Side-chain changes in a minibinder against an anti-sigma factor

The target was an anti-sigma factor from Methylobacteriaceae, possibly a single domain of the full protein. Its binding site consisted mainly of beta strands and their adjoining loops.

Target sequence: MVRPPSRTPPSTVEARLHAAQEAERAATQRVQQASRARLAELLRLPPHERLAHLDDPALVGPDRISLRRSLQADLTRPQLRWRPGGRLRALVHRLGAAALRQLLHPAVLGLAGITGVWLYTAWSATPQLAISTQALASNLIGPDGRVESYTFPARTWVPVERLDAQVAQIRVWYSGQRYGHGTVWRTGLDLSR

Starting binder, 63 residues: DDDPDEFFFIFVPAGQDISEADADRLAEYFYRFAVKRTGGRVEEFRFMLLPNGYRIPLFRRAR

Folding the sequences together gives this model.
Amino acid sequence: MVRPPSRTPPSTVEARLHAAQEAERAATQRVQQASRARLAELLRLPPHERLAHLDDPALVGPDRISLRRSLQADLTRPQLRWRPGGRLRALVHRLGAAALRQLLHPAVLGLAGITGVWLYTAWSATPQLAISTQALASNLIGPDGRVESYTFPARTWVPVERLDAQVAQIRVWYSGQRYGHGTVWRTGLDLSR
Amino acid sequence: DDDPDEFFFIFVPAGQDISEADADRLAEYFYRFAVKRTGGRVEEFRFMLLPNGYRIPLFRRAR
């Protein structure tokens, strides 16, 4: 005899199982919500400050990956440096005004295609991230003879712009969002990540 | 790359001496990178001081 599905409450064992599953889901949701809130806070920081938080323990899996990807995207923006000549730049400005009035014009579509290629090229030049294996220093002699030091400790994340056989070229921040370029022995970086 | 104050650094292990030969090799890599980055328009503007007192000229984009 087949009974229709029961509308009675679950047994005590079934009720405990459902309550445990819901408690687990609620706990997971709280962790994910806290992680997303932390991610949103971190995404408002400039890139050099976001580097310091790549290992933030409040972030969970997908949100940590999102933070890393957002950082790599922002570090790519300064590499979008193709500069048309002065005449070409002036021509693009004049054509931009005309194209705004003729959105479906073939020249507008051509300009959009060129812009898309620029953005794709900039995106594909995303710098690799590495972590320092030791404290690194650069001691500069200023114009007044004073030594100005720029150092960063071991286990500091840095973007790598180029790798050669013995050295790496890295991006360093030294004044807010301003940056320079560093040359360092490859043994000073861990590139496995 | 038209940052007019773009700076080029050399990093060595903090507090460690390096040999004069290694310093010269780093300076050569640094110079080649700076020349490549600027299209050949570099000028000396500072010196990097190594822990052993050796000085390496640093470059920036010529104005």

The binder's first strand made backbone hydrogen bonds with two stretches of the target, around A137 and H181. Its helix lay against target V167, Q169 and W185, and its second strand paired with target N139 and I141. Throughout, positions 1 to 63 refer to the binder and higher numbers to the target. All structures and binding effects, however plausible, were computed rather than measured.

Step 1 changed F to W at position 9 and F to N at position 11, both in the first strand. F9 had rested against target L140, V172, Y174 and G180, and F11 in a hydrophobic patch including L136, Y150, F152 and V184. Predicted affinity was far lower than for the starting design, which was kept. The variant had no reliable placement on the target. Tryptophan may have crowded its site, or asparagine left the patch poorly filled.

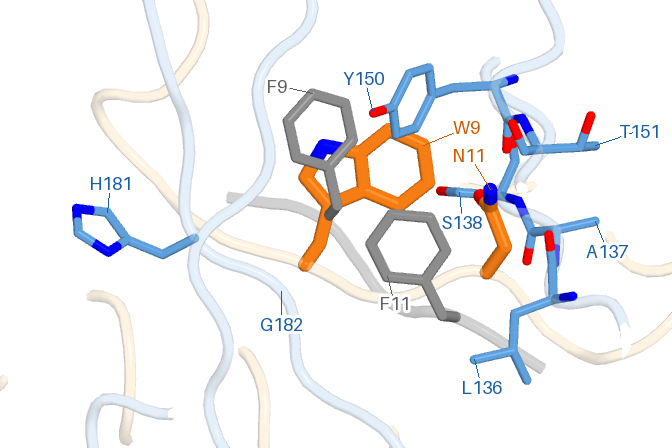
F to W at 9 and F to N at 11, with old side chains gray, new ones orange, and target residues including L136, Y150 and H181 blue. These views use one predicted model apiece and draw its polar contacts as dashes; some don't hold up in repeat predictions, and the text doesn't count them.

Step 2 changed D to A at position 2 and F to E at position 11. D2, in the opening loop, had no lasting target contact, while F11 filled the hydrophobic patch. With these changes, binding was predicted to be far poorer, and neither was kept. No dependable complex emerged. Burying a carboxylate among nonpolar side chains was the likeliest cost, although it was not tested alone.

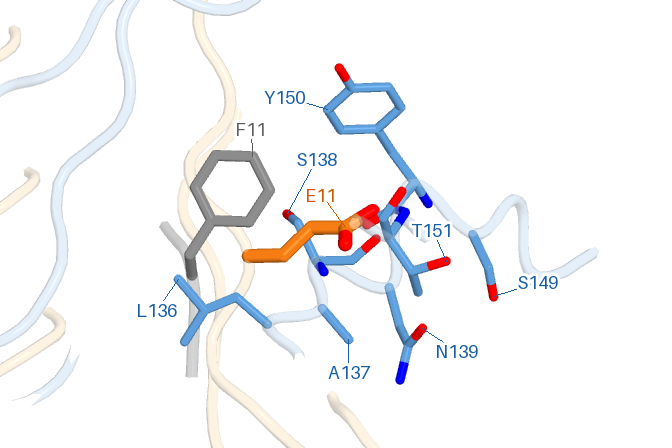
F to E at 11, with target L136, S138 and Y150.

Step 3 changed F to Q at position 8 and P to V at position 13. These first-strand residues had touched target H181 and Q134, respectively. In summary, the pair was a large predicted setback and was dropped. The binder's position became uncertain, perhaps because it lost an aromatic face against the histidine or proline's restraint at the strand's end.

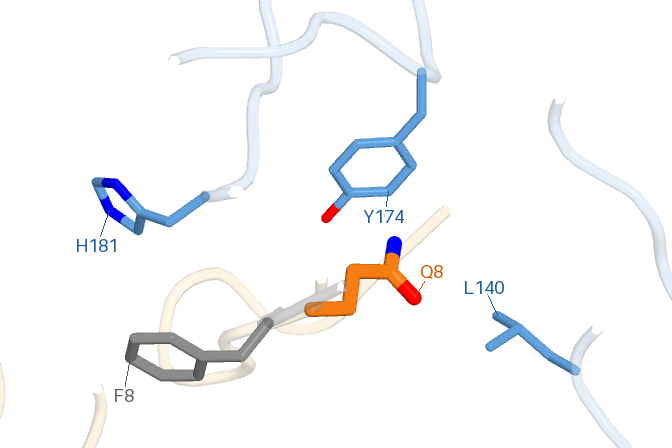
F to Q at 8, with target L140, Y174 and H181.

Step 4 changed F to H at position 9 and A to K at position 14. F9 had packed among target L140, V172 and Y174, and A14, just past the strand, had touched target A135 and bonded to its backbone. Modelled affinity was lower than for the best design so far, which stood. The new contacts could not be assigned. Histidine may have been too polar for its surroundings, or lysine too long for the place beside A135.

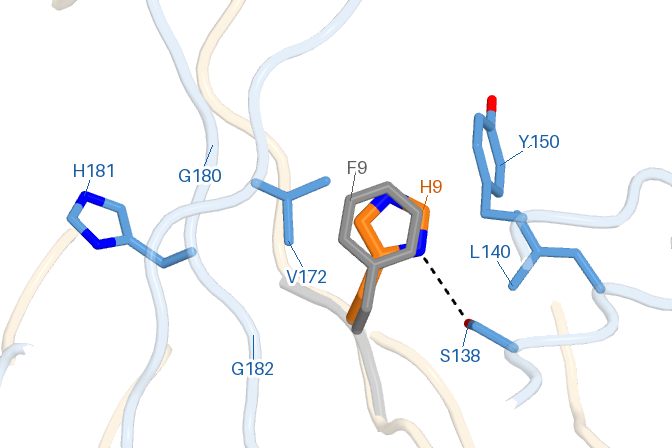
F to H at 9, with target L140, Y150 and V172.

Step 5 changed F to E at position 7 and K to E at position 36. F7 had leaned on target Y174 and paired with the H181 backbone, while K36, on the helix, sat near the like charge of target R162. Binding was expected to be much poorer with this pair, so it was set aside. No clear bound arrangement was found. Losing nonpolar contact with Y174 plausibly outweighed any relief of charge repulsion.

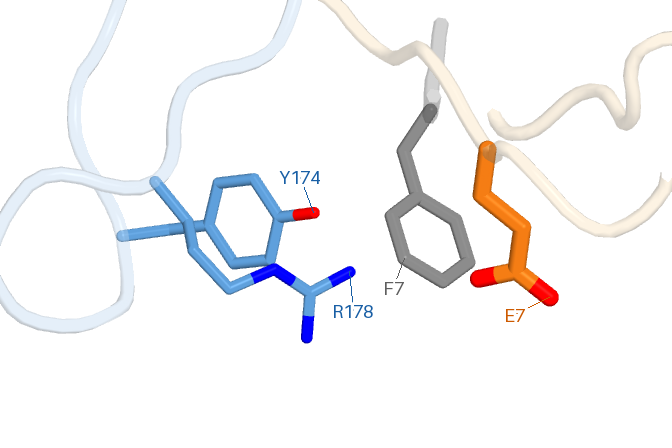
F to E at 7, with target Y174 and R178.

Step 6 changed F to L at position 9 and I to P at position 10. F9 had occupied the hydrophobic surface around target V172, and the I10 backbone had hydrogen-bonded to target S138. The computed result was a large setback, with no settled placement, and both changes were discarded. Proline lacks an amide hydrogen and fits strands badly, so it may have disrupted pairing. Leucine may also have underfilled the space left by the ring.

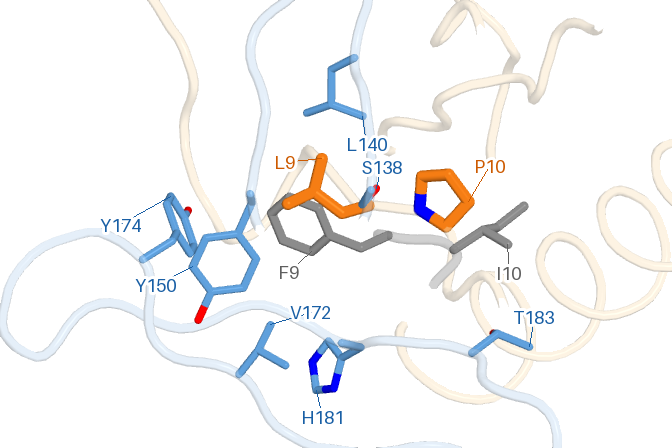
F to L at 9 and I to P at 10, with target S138, L140 and V172.

Step 7 changed F to M at position 9 and R to D at position 37. The F9 ring had met target L140, V172 and Y174, and R37 had reached from the helix to hydrogen-bond with target H181. Predicted affinity fell far below that of the best design so far, and the variant was dropped. Its contacts were unresolved. Flexible methionine may have replaced the ring poorly, and aspartate may have been too short to reach H181.

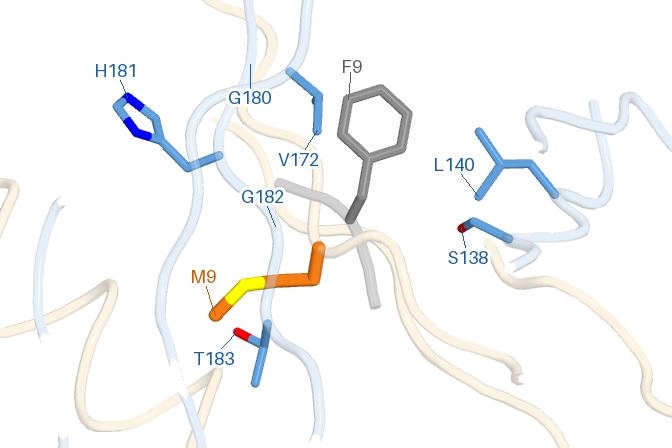
F to M at 9, with target L140, V172 and H181.

Step 8 changed Y to F at position 29, where the helix had packed against target Q166 and V167. With this change alone, binding was predicted to be far poorer, so tyrosine stayed. The variant could not be placed reliably. Only a hydroxyl had been removed, and it had shown no hydrogen bond to the target, so the contacts did not explain the loss.

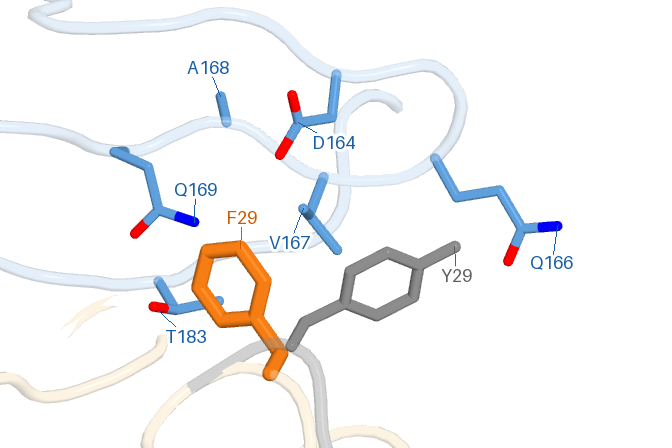
Y to F at 29, with target D164, Q166 and V167.

Step 9 changed L to P at position 26 and F to L at position 33, both in the helix. L26 had touched target W185, and F33 had lain against Q169 and H181. The prediction amounted to a large setback, and neither change was retained. No trustworthy complex was obtained. Proline probably distorted the helix, though losing the ring at 33 could also have mattered.

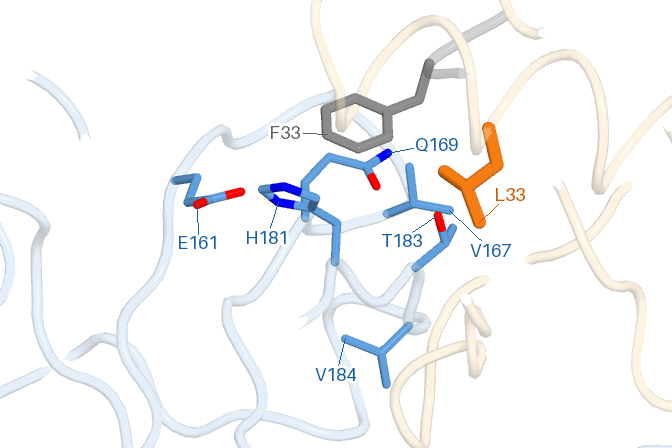
F to L at 33, with target Q169 and H181.

Step 10 changed V to Y at position 12 and Y to I at position 29. V12 had made only a backbone bond to target A137, while Y29 touched Q166 and V167. Predicted affinity was similar, and the best design so far was unchanged. Y12 kept the backbone bond, packed against A137 and hydrogen-bonded to target N139. I29 touched only V167, and F9 gained contact with target Y150. A gain at 12 may have offset a loss at 29, or both changes may have been nearly neutral.

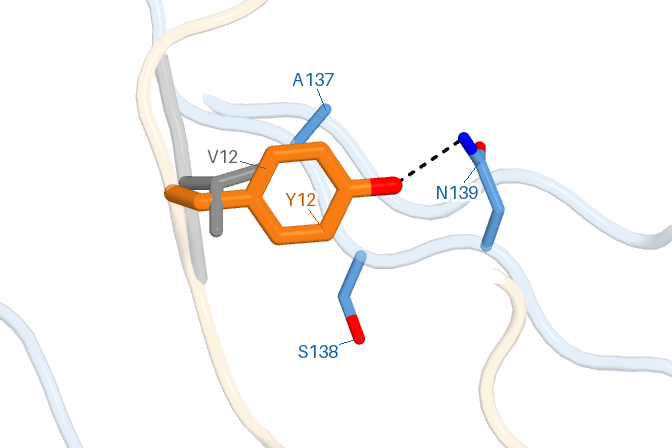
V to Y at 12, with target A137, S138 and N139.

Step 11 changed D to Y at position 5, a loop residue that had formed a salt bridge with target R178. Binding was expected to be much poorer with tyrosine, which was not kept. The bound geometry was left in doubt. Trading a small polar partner for a bulky ring may have both removed the attraction and disturbed the loop.

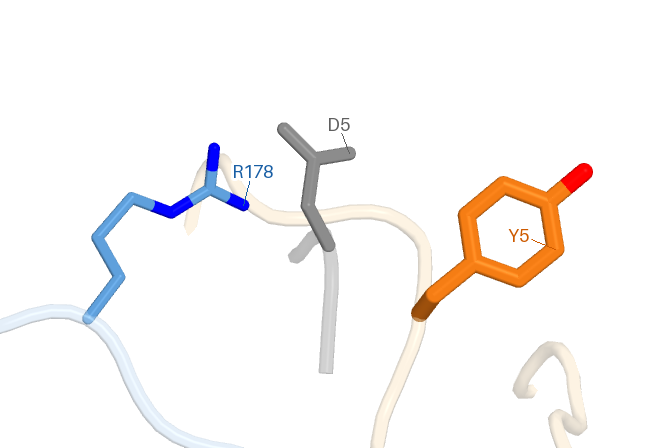
D to Y at 5, with target R178.

Step 12 changed V to W at position 12, where valine had met target A137 through the backbone alone. The computed result was an improvement, and this became the best design so far. W12 preserved that bond and spread its ring over target A137 and N139. Elsewhere, E6 shifted its packing from target H181 to Y179, R37 bonded to Y179, and R46 touched L140. The broad indole probably covered surface that valine could not reach.

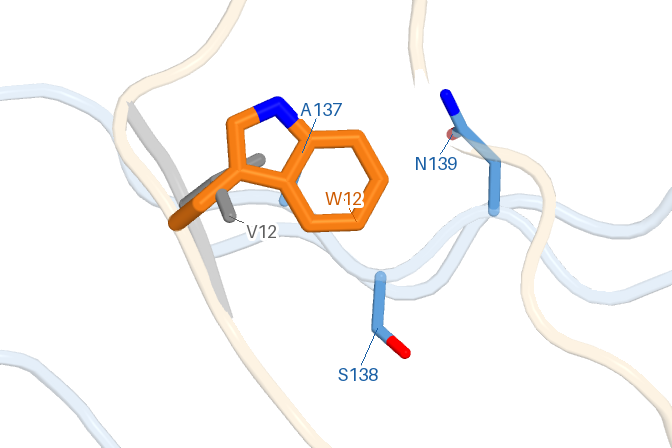
V to W at 12, with target A137, S138 and N139.

Step 13, with W12 now in place, changed P to F at position 4 and P to M at position 13. P4 had no persistent target contact, and P13 had touched Q134. Modelled affinity was far lower, and both prolines were retained. No firm placement emerged. Either proline may have helped by holding the backbone in shape at its end of the first strand.

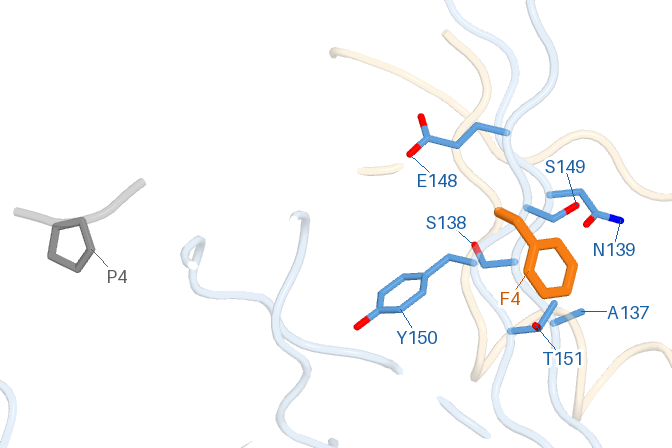
P to F at 4, with target N139, E148 and Y150.

Step 14 changed E to L at position 6. This loop glutamate had packed against target Y179 and hydrogen-bonded to H181. With leucine, binding was predicted to be far poorer, and the change was dropped. The new contacts were uncertain, but a leucine side chain cannot hydrogen-bond, which suggested that the polar link to H181 mattered.

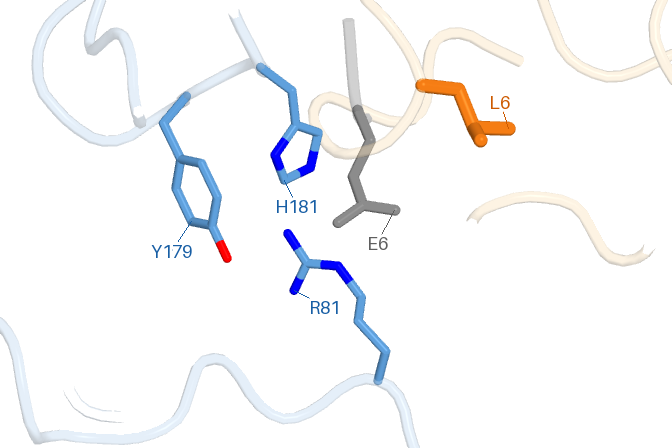
E to L at 6, with target R81, Y179 and H181.

Step 15 changed F to I at position 7 and K to E at position 36. In the best design so far, F7 had touched target Y174 and R178 and paired with the Y179 and H181 backbones, while K36 still lay near R162. In summary, the pair was a large predicted improvement and was carried forward. I7 kept the Y174 contact and the H181 backbone bond, and E36 formed a salt bridge with R162. R46 lost a contact with target G142. Turning repulsion into attraction probably helped, as may isoleucine's preference for strands. Since E36 had also appeared in step 5, any benefit seemed to depend on a suitable residue at 7.

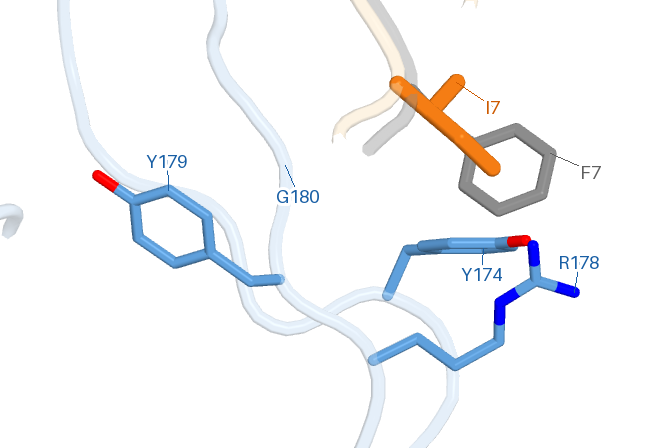
F to I at 7, with target Y174, R178 and Y179.

Step 16 changed F to N at position 33 and R to W at position 41. F33 had rested on target R162, Q169 and H181, whereas R41, in a loop, had no stable partner on the target. Predicted affinity was far lower, and neither change was kept. The complex was poorly defined. As in step 9, a smaller side chain at 33 may have left a gap under the helix, but neither step isolated that position.

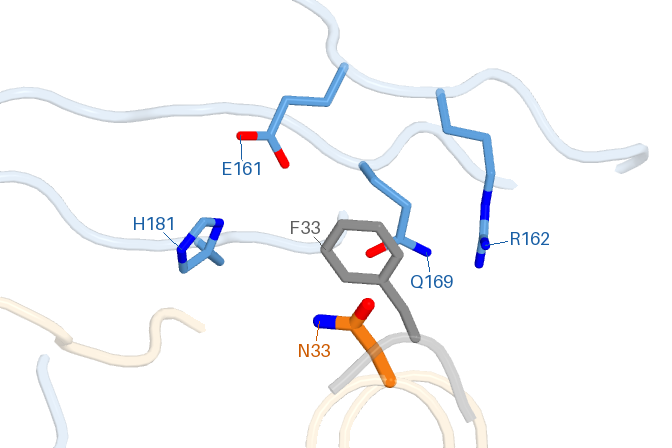
F to N at 33, with target R162, Q169 and H181.

Step 17 changed D to N at position 5 and R to H at position 37. By then D5 only grazed target R178 and Y179, and R37 lay against H181 without a hydrogen bond. With both changes, binding was expected to be better, and they joined the best design so far. N5 made a backbone hydrogen bond to target Y174 and packed against R178. H37 both touched and hydrogen-bonded to H181, and E6 regained its bond to that histidine. The added polar contacts plausibly explained the gain, though neither change could be credited alone.

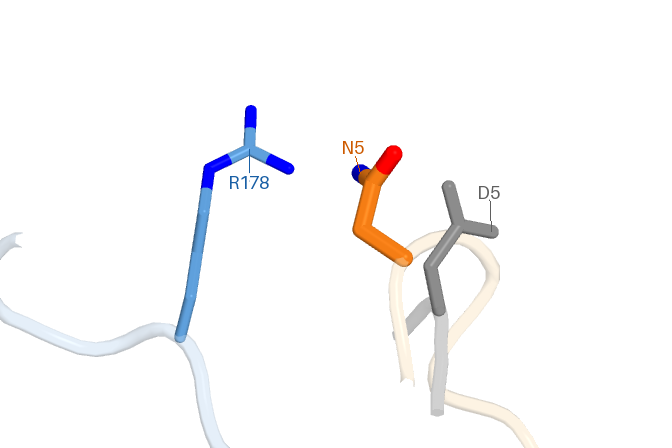
D to N at 5, with target R178.

Step 18 changed I to D at position 7 and L to N at position 26. I7 had touched target Y174 and paired with H181, and L26 had rested on W185. The modelled result was a large setback, and the pair was discarded. No convincing bound structure remained. Both changes put short polar groups where nonpolar ones had met aromatic rings, which probably weakened the packing.

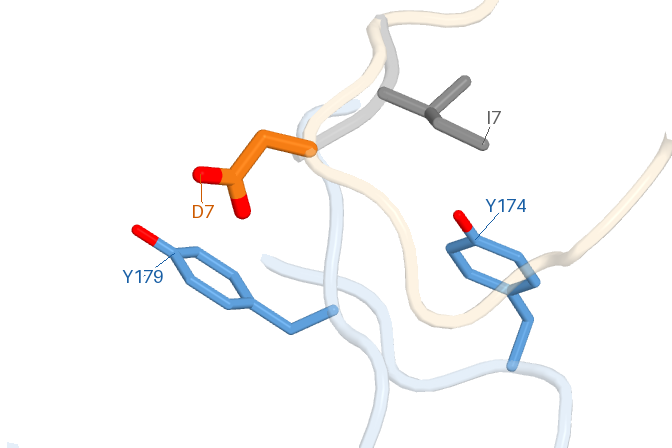
I to D at 7, with target Y174 and Y179.

The best design overall came from step 17 and was predicted to bind far better than the start. It carried D to N at position 5, F to I at position 7, V to W at position 12, K to E at position 36 and R to H at position 37.

Final binder: DDDPNEIFFIFWPAGQDISEADADRLAEYFYRFAVEHTGGRVEEFRFMLLPNGYRIPLFRRAR

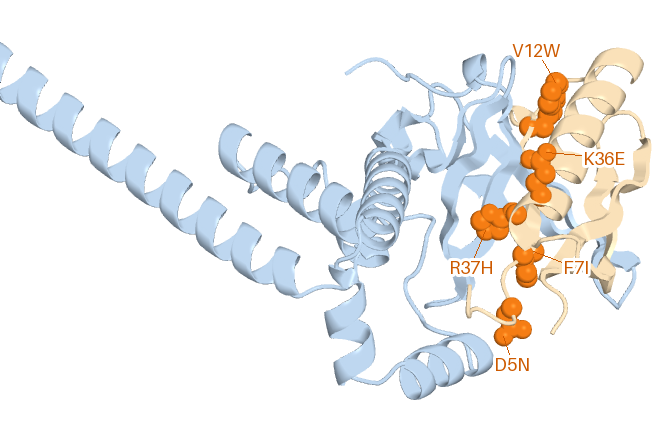
The whole final complex, with the target pale blue, the binder pale orange, and side chains that differ from the start as orange spheres.

For this target, the predictions favored a binder strand at positions 7 to 13 that paired with the target backbone and presented nonpolar side chains. That meant isoleucine or phenylalanine at 7 against target Y174, and phenylalanines at 9 and 11 on the surface around Y150 and V172. Tryptophan was favored at 12, although in the final model it packed against target W185 rather than A137 and N139. Along the helix, the best design kept L26 against W185, Y29 against V167 and F33 against Q169. Around this core, the predictions favored polar partners: a small one at 5 beside target R178, glutamate at 6 and histidine at 37 for H181, and a negative charge at 36 facing R162. They disfavored variants with polar or charged residues at 7, 9 or 11, proline at 10 or 26, replacements for F9, P13 or F33, tyrosine at 5, leucine at 6 or phenylalanine at 29. Only the last three were tested alone, so the other cautions rested on paired changes.